# A helical minibinder around a tyrosine of an OmpR/PhoB-type domain

A tyrosine on a target helix, flanked by arginines and small side chains, marked the centre of this site. The target was an OmpR/PhoB-type domain-containing protein from Actinosynnema sp. ALI-1.44, and the binder was an 86-residue minibinder. All structures and binding effects described here were computed, and none was measured.

Target sequence: MLSDDGSPVRIGSGRLRCLLAALVLKANNVVGFDELVEAVWGDDLPANPRPAVYTLVARLRAIIGNAAAIEAGADGYRLGSRRSRRGVGVVA

Starting binder: MSEELRRILRELAEMFADVAAQGRLSEEEKREEMRFIFEGMREEYADEIRRFSEEDRRILEEIERLIETESPRETLARIREILRRN

A model of the two together, with the target as the first chain:
Amino acid sequence: MLSDDGSPVRIGSGRLRCLLAALVLKANNVVGFDELVEAVWGDDLPANPRPAVYTLVARLRAIIGNAAAIEAGADGYRLGSRRSRRGVGVVA
Amino acid sequence: MSEELRRILRELAEMFADVAAQGRLSEEEKREEMRFIFEGMREEYADEIRRFSEEDRRILEEIERLIETESPRETLARIREILRRN
Repeated sequence: MLSDDGSPVRIGSGRLRCLLAALVLKANNVVGFDELVEAVWGDDLPANPRPAVYTLVARLRAIIGNAAAIEAGADGYRLGSRRSRRGVGVVA
Repeated sequence: MSEELRRILRELAEMFADVAAQGRLSEEEKREEMRFIFEGMREEYADEIRRFSEEDRRILEEIERLIETESPRETLARIREILRRN
């Protein structure tokens, strides 16, 4: 049984880790909604996959903070290396 | 406004901004996604929301109505305005 839609586990939830892994694997490239849904849920799809992705991304942004930027694209999300020019992980 | 409501509103604003940015969704589809996001948030934070003051609860109710009556961008703008007030 998989955990819910990222309910309260540290960074920690299996779904948040899967989301991060999918984004990191293709850093700087947009990962489409279908690919993110597949990476996070596999065969155990949520009733409303796109809203579930939006929610997990918001949670992931809160966790990773300034370490990286997650940007919405036309049909998915992209992990930037500290957002285009955010520097080296030290906050400006 | 309570700190819990502020956190909820910041999360909603972030997610609604992502929805509004979707170039492949119609306005109706964006509204539907925002509706499901809002409903999921209420379920997740049900305990916190039960403890909200009536004023804080009215803010959430206003946002729920705006999802149905206004454009995604207008709803987002209202959330951001509420956050600025605090």

That tyrosine, Tyr54, lay against the binder's first two helices and the loop between them. Target Arg50, Arg59 and Arg61 each paired with an acidic binder residue. Every round applied one or more swaps to the running best and was judged against it.

## The edges of the target helix

In round 1, E14T was predicted to be deleterious. Binder Glu14, on the first helix, had rested against target Ala58, and the threonine variant had no reliable docked arrangement. A short, branched side chain may have been unable to span the gap.

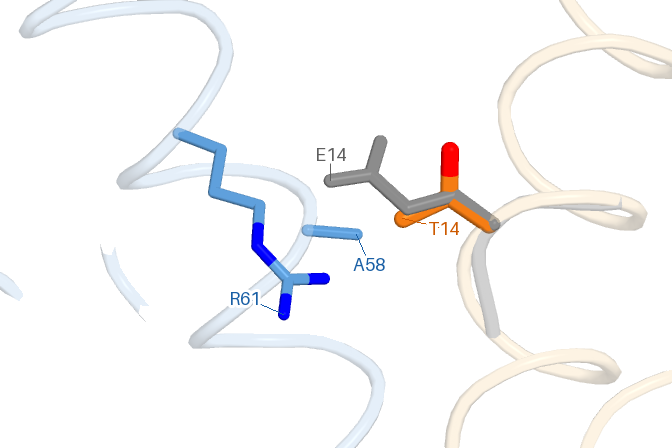
E14T, overlaid on the earlier pose, near target Ala58 and Arg61, with the old side chain gray, the new one orange and target residues blue. Each close-up shows one of several predicted models, with close polar atoms joined by dashes; the text goes by what most predictions agree on, which may be fewer bonds.

Round 2 paired E11D with F36N, which was predicted to be beneficial, and the variant became the running best. Binder position 11 made no stable contact before or after. On the second helix, Phe36 had covered target Asn48 and Pro51, whereas Asn36 only grazed Pro51, and binder Gln22 loosened from target Phe33. These contacts did not explain the gain.

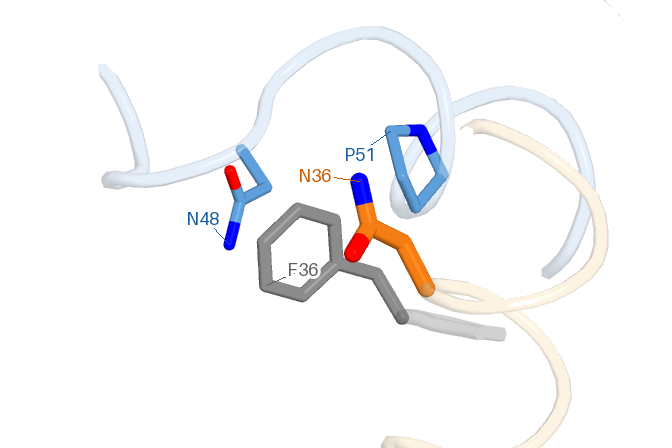
F36N beside target Asn48 and Pro51.

E14T returned in round 3 with L25P, leaving a binder less likely to bind, by the model. In the running best, Glu14 now had a salt bridge to target Arg61 as well as its Ala58 contact. Thr14 merely brushed target Ala62, Pro25 gave up a light loop contact with target Arg50, and the binder docked differently.

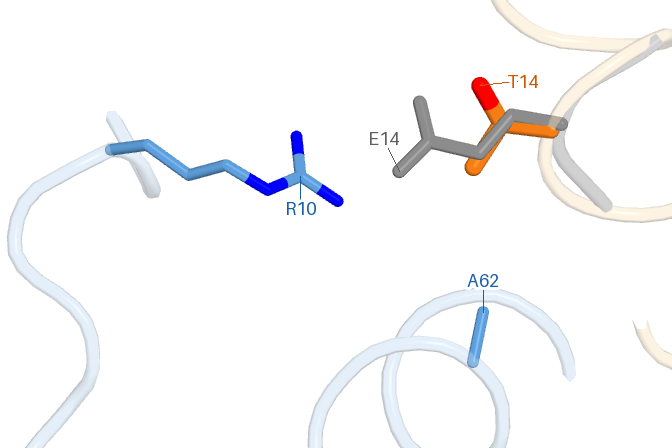
E14T near target Arg10 and Ala62, with the old binder overlaid on the new pose.

## The binder's loop and the residues around Tyr54

Q22E, in round 4, was predicted to be damaging. Gln22 in the binder's loop had skimmed target Phe33, Tyr54 and the stretch from Ala72 to Gly76. Glutamate brought a negative charge close to target Asp75, a likely source of repulsion, and binder Glu33 lost its hydrogen bond to Tyr54.

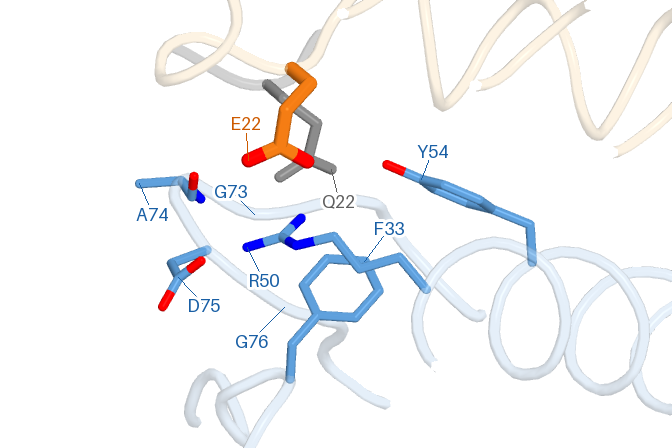
Q22E among target Phe33, Tyr54, Ala74 and Asp75.

Round 5 combined E14A and V19I and was predicted to be strongly deleterious. No dependable pose remained. Alanine could not reproduce Glu14's salt bridge to target Arg61, and isoleucine added bulk where binder Val19 met target Tyr54. Either could have contributed.

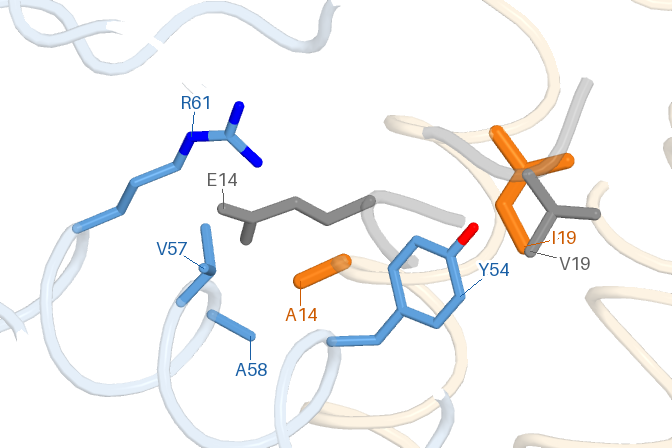
E14A and V19I near target Tyr54, Ala58 and Arg61.

With M15Q in round 6, the design was less likely to bind, by the model. Met15, on the first helix, had lain against target Tyr54 and Thr55. Glutamine hydrogen-bonded to the Tyr54 backbone and to target Arg61, but binder Glu14 lost both Arg61 and Ala58. The new polar bonds apparently did not repay the loss of nonpolar packing and a neighbouring salt bridge.

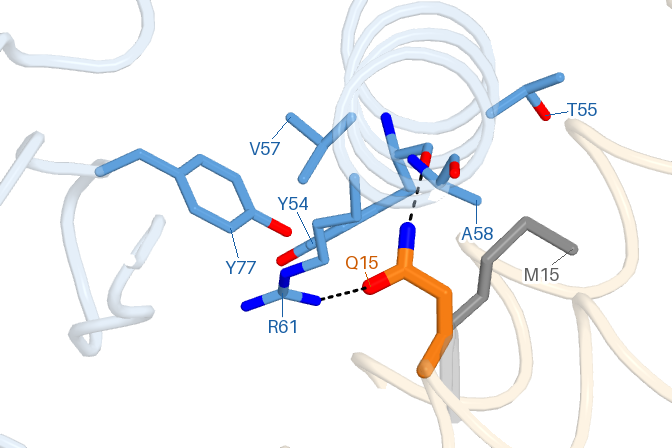
M15Q near target Tyr54, Thr55, Ala58 and Arg61.

Round 7 introduced D18W, Q22F, E33Y and I37Y, together predicted to be severely damaging. The binder could no longer be placed with confidence. Binder Asp18 had bonded to target Arg61 and Tyr77, and Glu33 to target Arg50 and Tyr54, while Ile37 had leaned on Pro51 and Tyr54 of the target. The aromatic rings removed both acids and probably crowded the site.

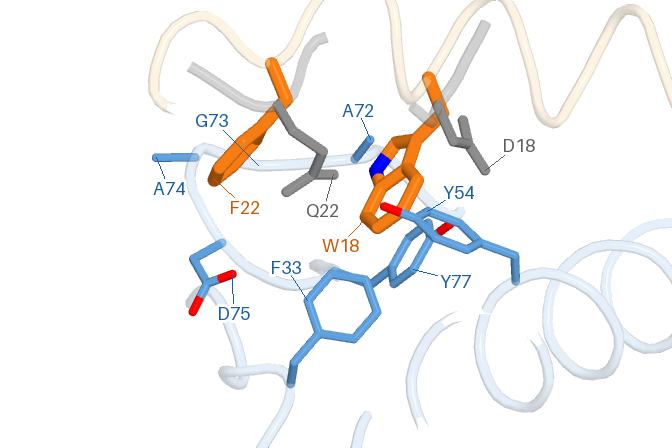
D18W and Q22F, overlaid on the earlier pose, near target Phe33, Tyr54 and Tyr77.

The swaps of round 8, E14Q, Q22L, L25F and N36L, were predicted to be neutral and were not kept. Leu22 settled against target Phe33 and Tyr54, Phe25 against Arg50, and Leu36 against Pro51. Gln14 kept target Ala58 but lacked the salt bridge, and binder Asp18 slipped off Tyr54. Added packing may have offset these losses.

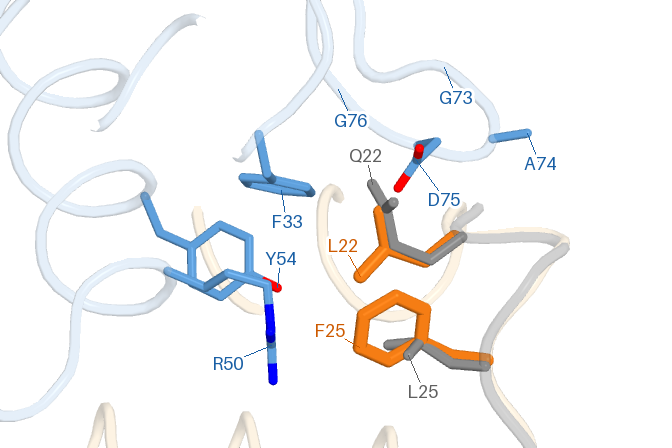
Q22L and L25F near target Phe33, Arg50 and Tyr54.

In round 9, E33W alone made the design far less likely to bind, by the model. Glu33, on the second helix, had formed a salt bridge with target Arg50 and a hydrogen bond with Tyr54. Tryptophan left no credible pose, suggesting that a large ring could not stand in for a carboxylate serving both partners.

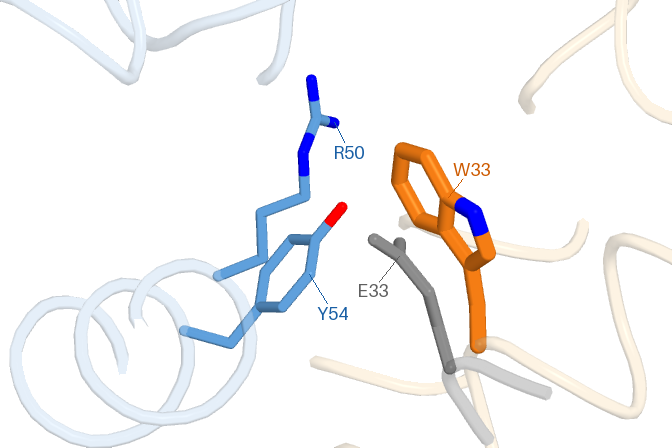
E33W beside target Arg50 and Tyr54.

Round 10 tested Q22M, which was predicted to be highly advantageous and gave a new running best. Where glutamine had made only glancing contacts, methionine nestled against target Phe33, Tyr54, Ala72, Ala74 and Tyr77. Binder Arg24 also gained a backbone-to-backbone hydrogen bond with Ala74. A flexible, nonpolar chain seemed well suited to this hollow of rings and methyl groups.

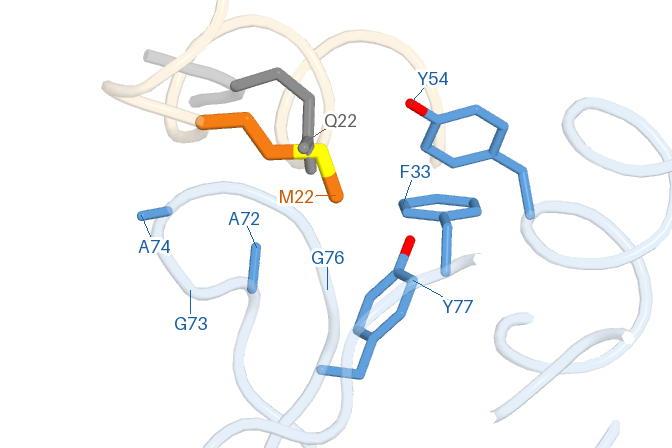
Q22M among target Phe33, Tyr54, Ala72, Ala74 and Tyr77.

## The flanking arginines and the target's loop

E14H, in round 11, was predicted to be strongly deleterious. Histidine scarcely reached target Arg61, forfeiting the salt bridge and the Ala58 contact. Binder Gly23 gained a backbone bond to target Ala74, but Met22 lost Ala72. Given the earlier threonine, alanine and glutamine variants, position 14 appeared to favor a long, flexible polar side chain.

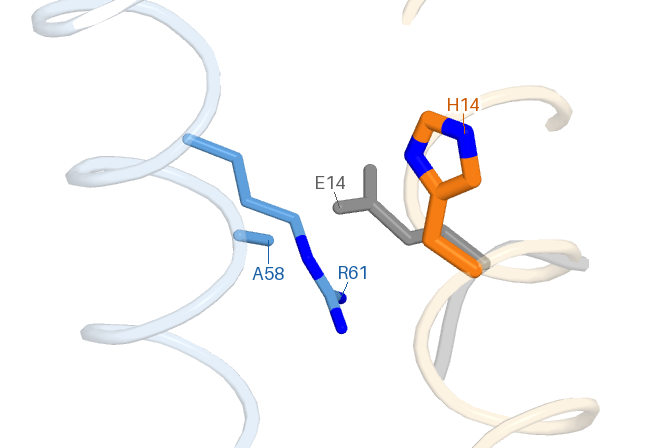
E14H beside target Ala58 and Arg61.

After R7D, R24Y, I37F and E44D in round 12, the binder was much less likely to bind, by the model. Tyr24 touched target Ala74 and Asp75 but lacked Arg24's backbone bond, and binder Met22 lost target Ala72. Asp44 gave up a faint contact with target Arg59, Phe37 still met Tyr54, and position 7 had no steady partner. A less secure loop was one possible cause.

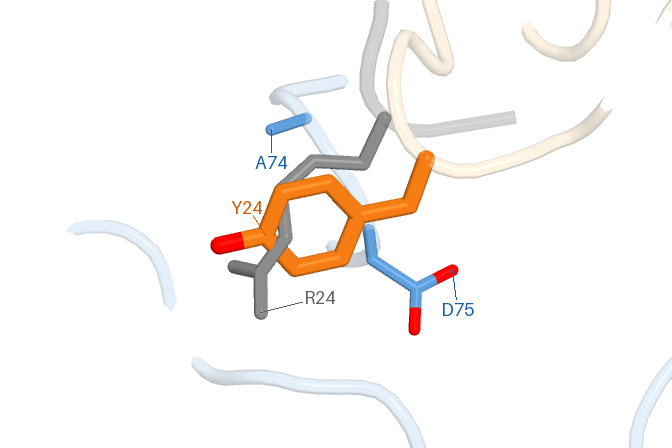
R24Y beside target Ala74 and Asp75.

Round 13, N36H with I37V, was predicted to be damaging. On the second helix, His36 grazed target Pro51 as asparagine had, and Val37 retained Tyr54. Binder Arg24 even gained a salt bridge with target Asp75, so the contacts offered no clear reason.

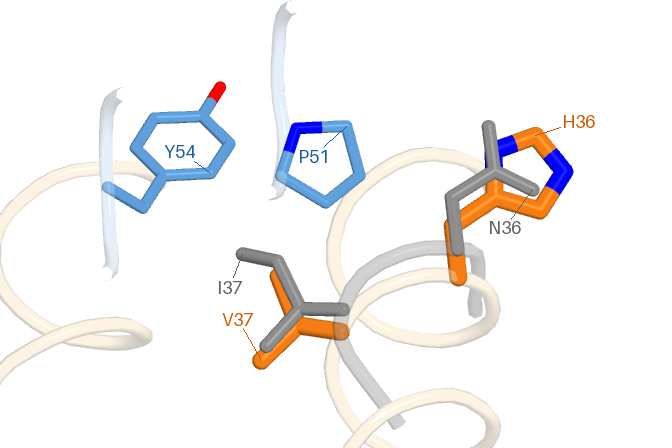
I37V and N36H near target Pro51 and Tyr54.

L25G and L66V, in round 14, were predicted to be deleterious. Glycine removed Leu25's light contacts with target Arg50, Tyr54, Ala74 and Asp75, and binder Met22 lost Ala74. Position 66, on the third helix, made no lasting target contact. A floppier loop or a less well filled binder core might have been responsible.

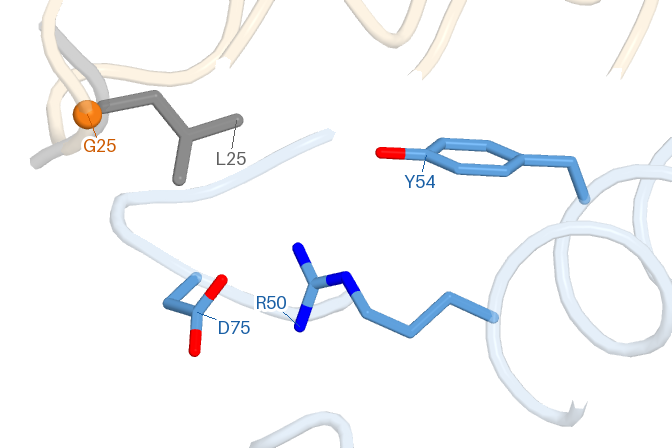
L25G near target Arg50, Tyr54 and Asp75.

## The nonpolar centre and its polar rim

Round 15 brought M15V, V19D, M22L and L25D, a set predicted to be severely damaging. No trustworthy pose was found. Binder Met15, Val19 and Met22 had all pressed against target Tyr54, and Leu25 had lain near target Asp75. Shortened side chains and acids in nonpolar positions plausibly disrupted this patch.

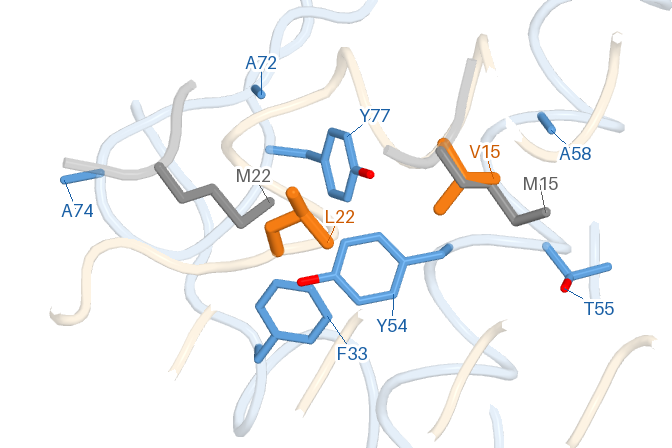
M22L and M15V, overlaid on the earlier pose, near target Phe33, Tyr54 and Tyr77.

The round 16 variant, carrying D11I and M22A, was far less likely to bind, by the model. Binder Asp11 had by then acquired a salt bridge to target Arg59, whereas isoleucine only brushed Ala58. Ala22 left the hollow nearly empty, and binder Arg24 lost its hold on target Ala74. Both swaps removed interactions, so neither could be singled out.

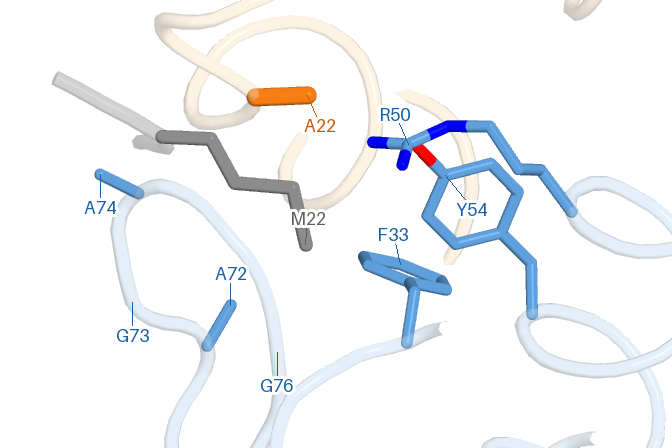
M22A among target Phe33, Tyr54, Ala72 and Ala74.

In round 17, D18E, R24A, E33R and E44G were predicted to be strongly deleterious. The complex had no convincing pose. Arg33 put a positive charge where glutamate had paired with target Arg50, and Glu18 lengthened the acid that had fitted between target Arg61 and Tyr77. Positions 24 and 44 lost their long side chains. Charge reversal was a plausible cause, but was not tested alone.

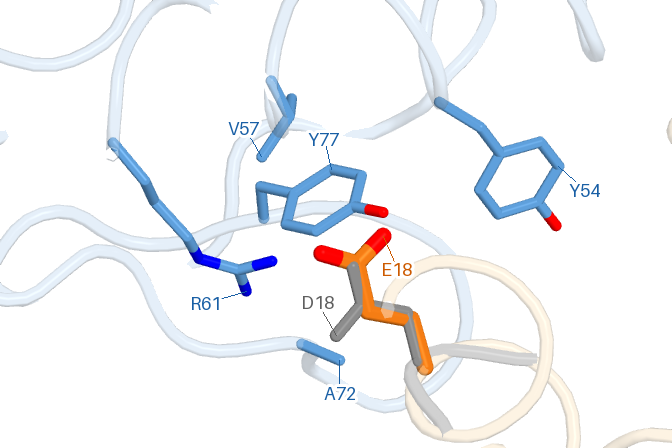
D18E, overlaid on the earlier pose, near target Tyr54, Arg61 and Tyr77.

Round 18 joined M15L, A21R, I37V and R85N, which were predicted to be advantageous and were kept. Leu15 held target Tyr54 and also reached Val57, while Val37 stayed on Tyr54. Position 21 still only skimmed target Ala72 and Gly73, and position 85 had no steady contact. Binder Arg24 paired with target Asp75 and Asn36 moved against Arg50 and Pro51, although Glu14 left Ala58 and Met22 left Tyr54. Leucine's fit may have helped, but no swap was isolated.

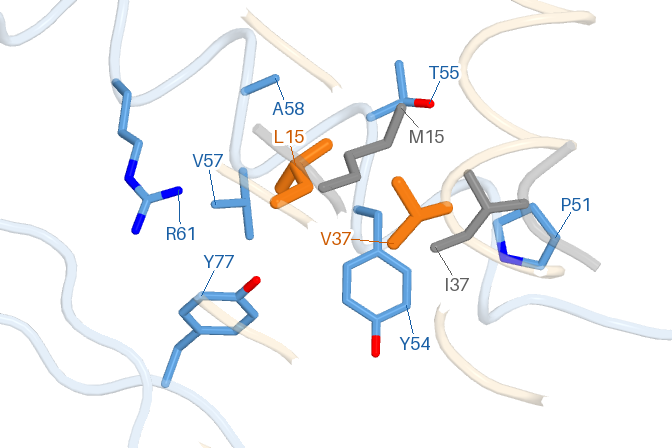
M15L and I37V near target Pro51, Tyr54 and Val57.

## What the site favors

The round 18 design was the overall best, carrying E11D, M15L, A21R, Q22M, F36N, I37V and R85N. Its modelled interface was confident, and it was far more likely to bind than the start, by the model.

Final binder: MSEELRRILRDLAELFADVARMGRLSEEEKREEMRNVFEGMREEYADEIRRFSEEDRRILEEIERLIETESPRETLARIREILRNN

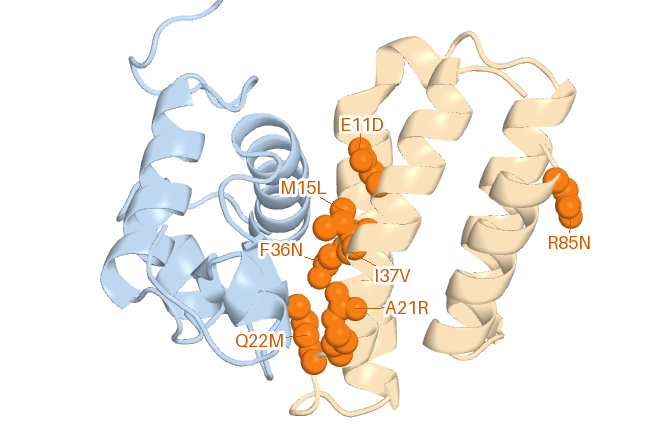
The final complex, with the target pale blue, the binder pale orange and side chains differing from the start as orange spheres.

The predictions favored a nonpolar centre bordered by acids. Binder Leu15, Val19 and Val37 covered target Tyr54, and Met22, the only swap to give a gain on its own, filled the hollow by target Phe33, Ala74 and Tyr77. Glu14 and Asp18 paired with target Arg61, Asp18 also bonded to Tyr77, and Glu33 linked target Arg50 and Tyr54. Binder Arg24 held the target's loop through the Ala74 backbone and the Asp75 charge, while Asn36 hydrogen-bonded to target Asn48.

The predictions disfavored short or ring-shaped side chains at binder position 14, glutamine at 15, an acid at 22 and tryptophan at 33. Combined swaps also argued, less directly, against shrinking positions 22 and 25 or crowding target Tyr54 with aromatic rings.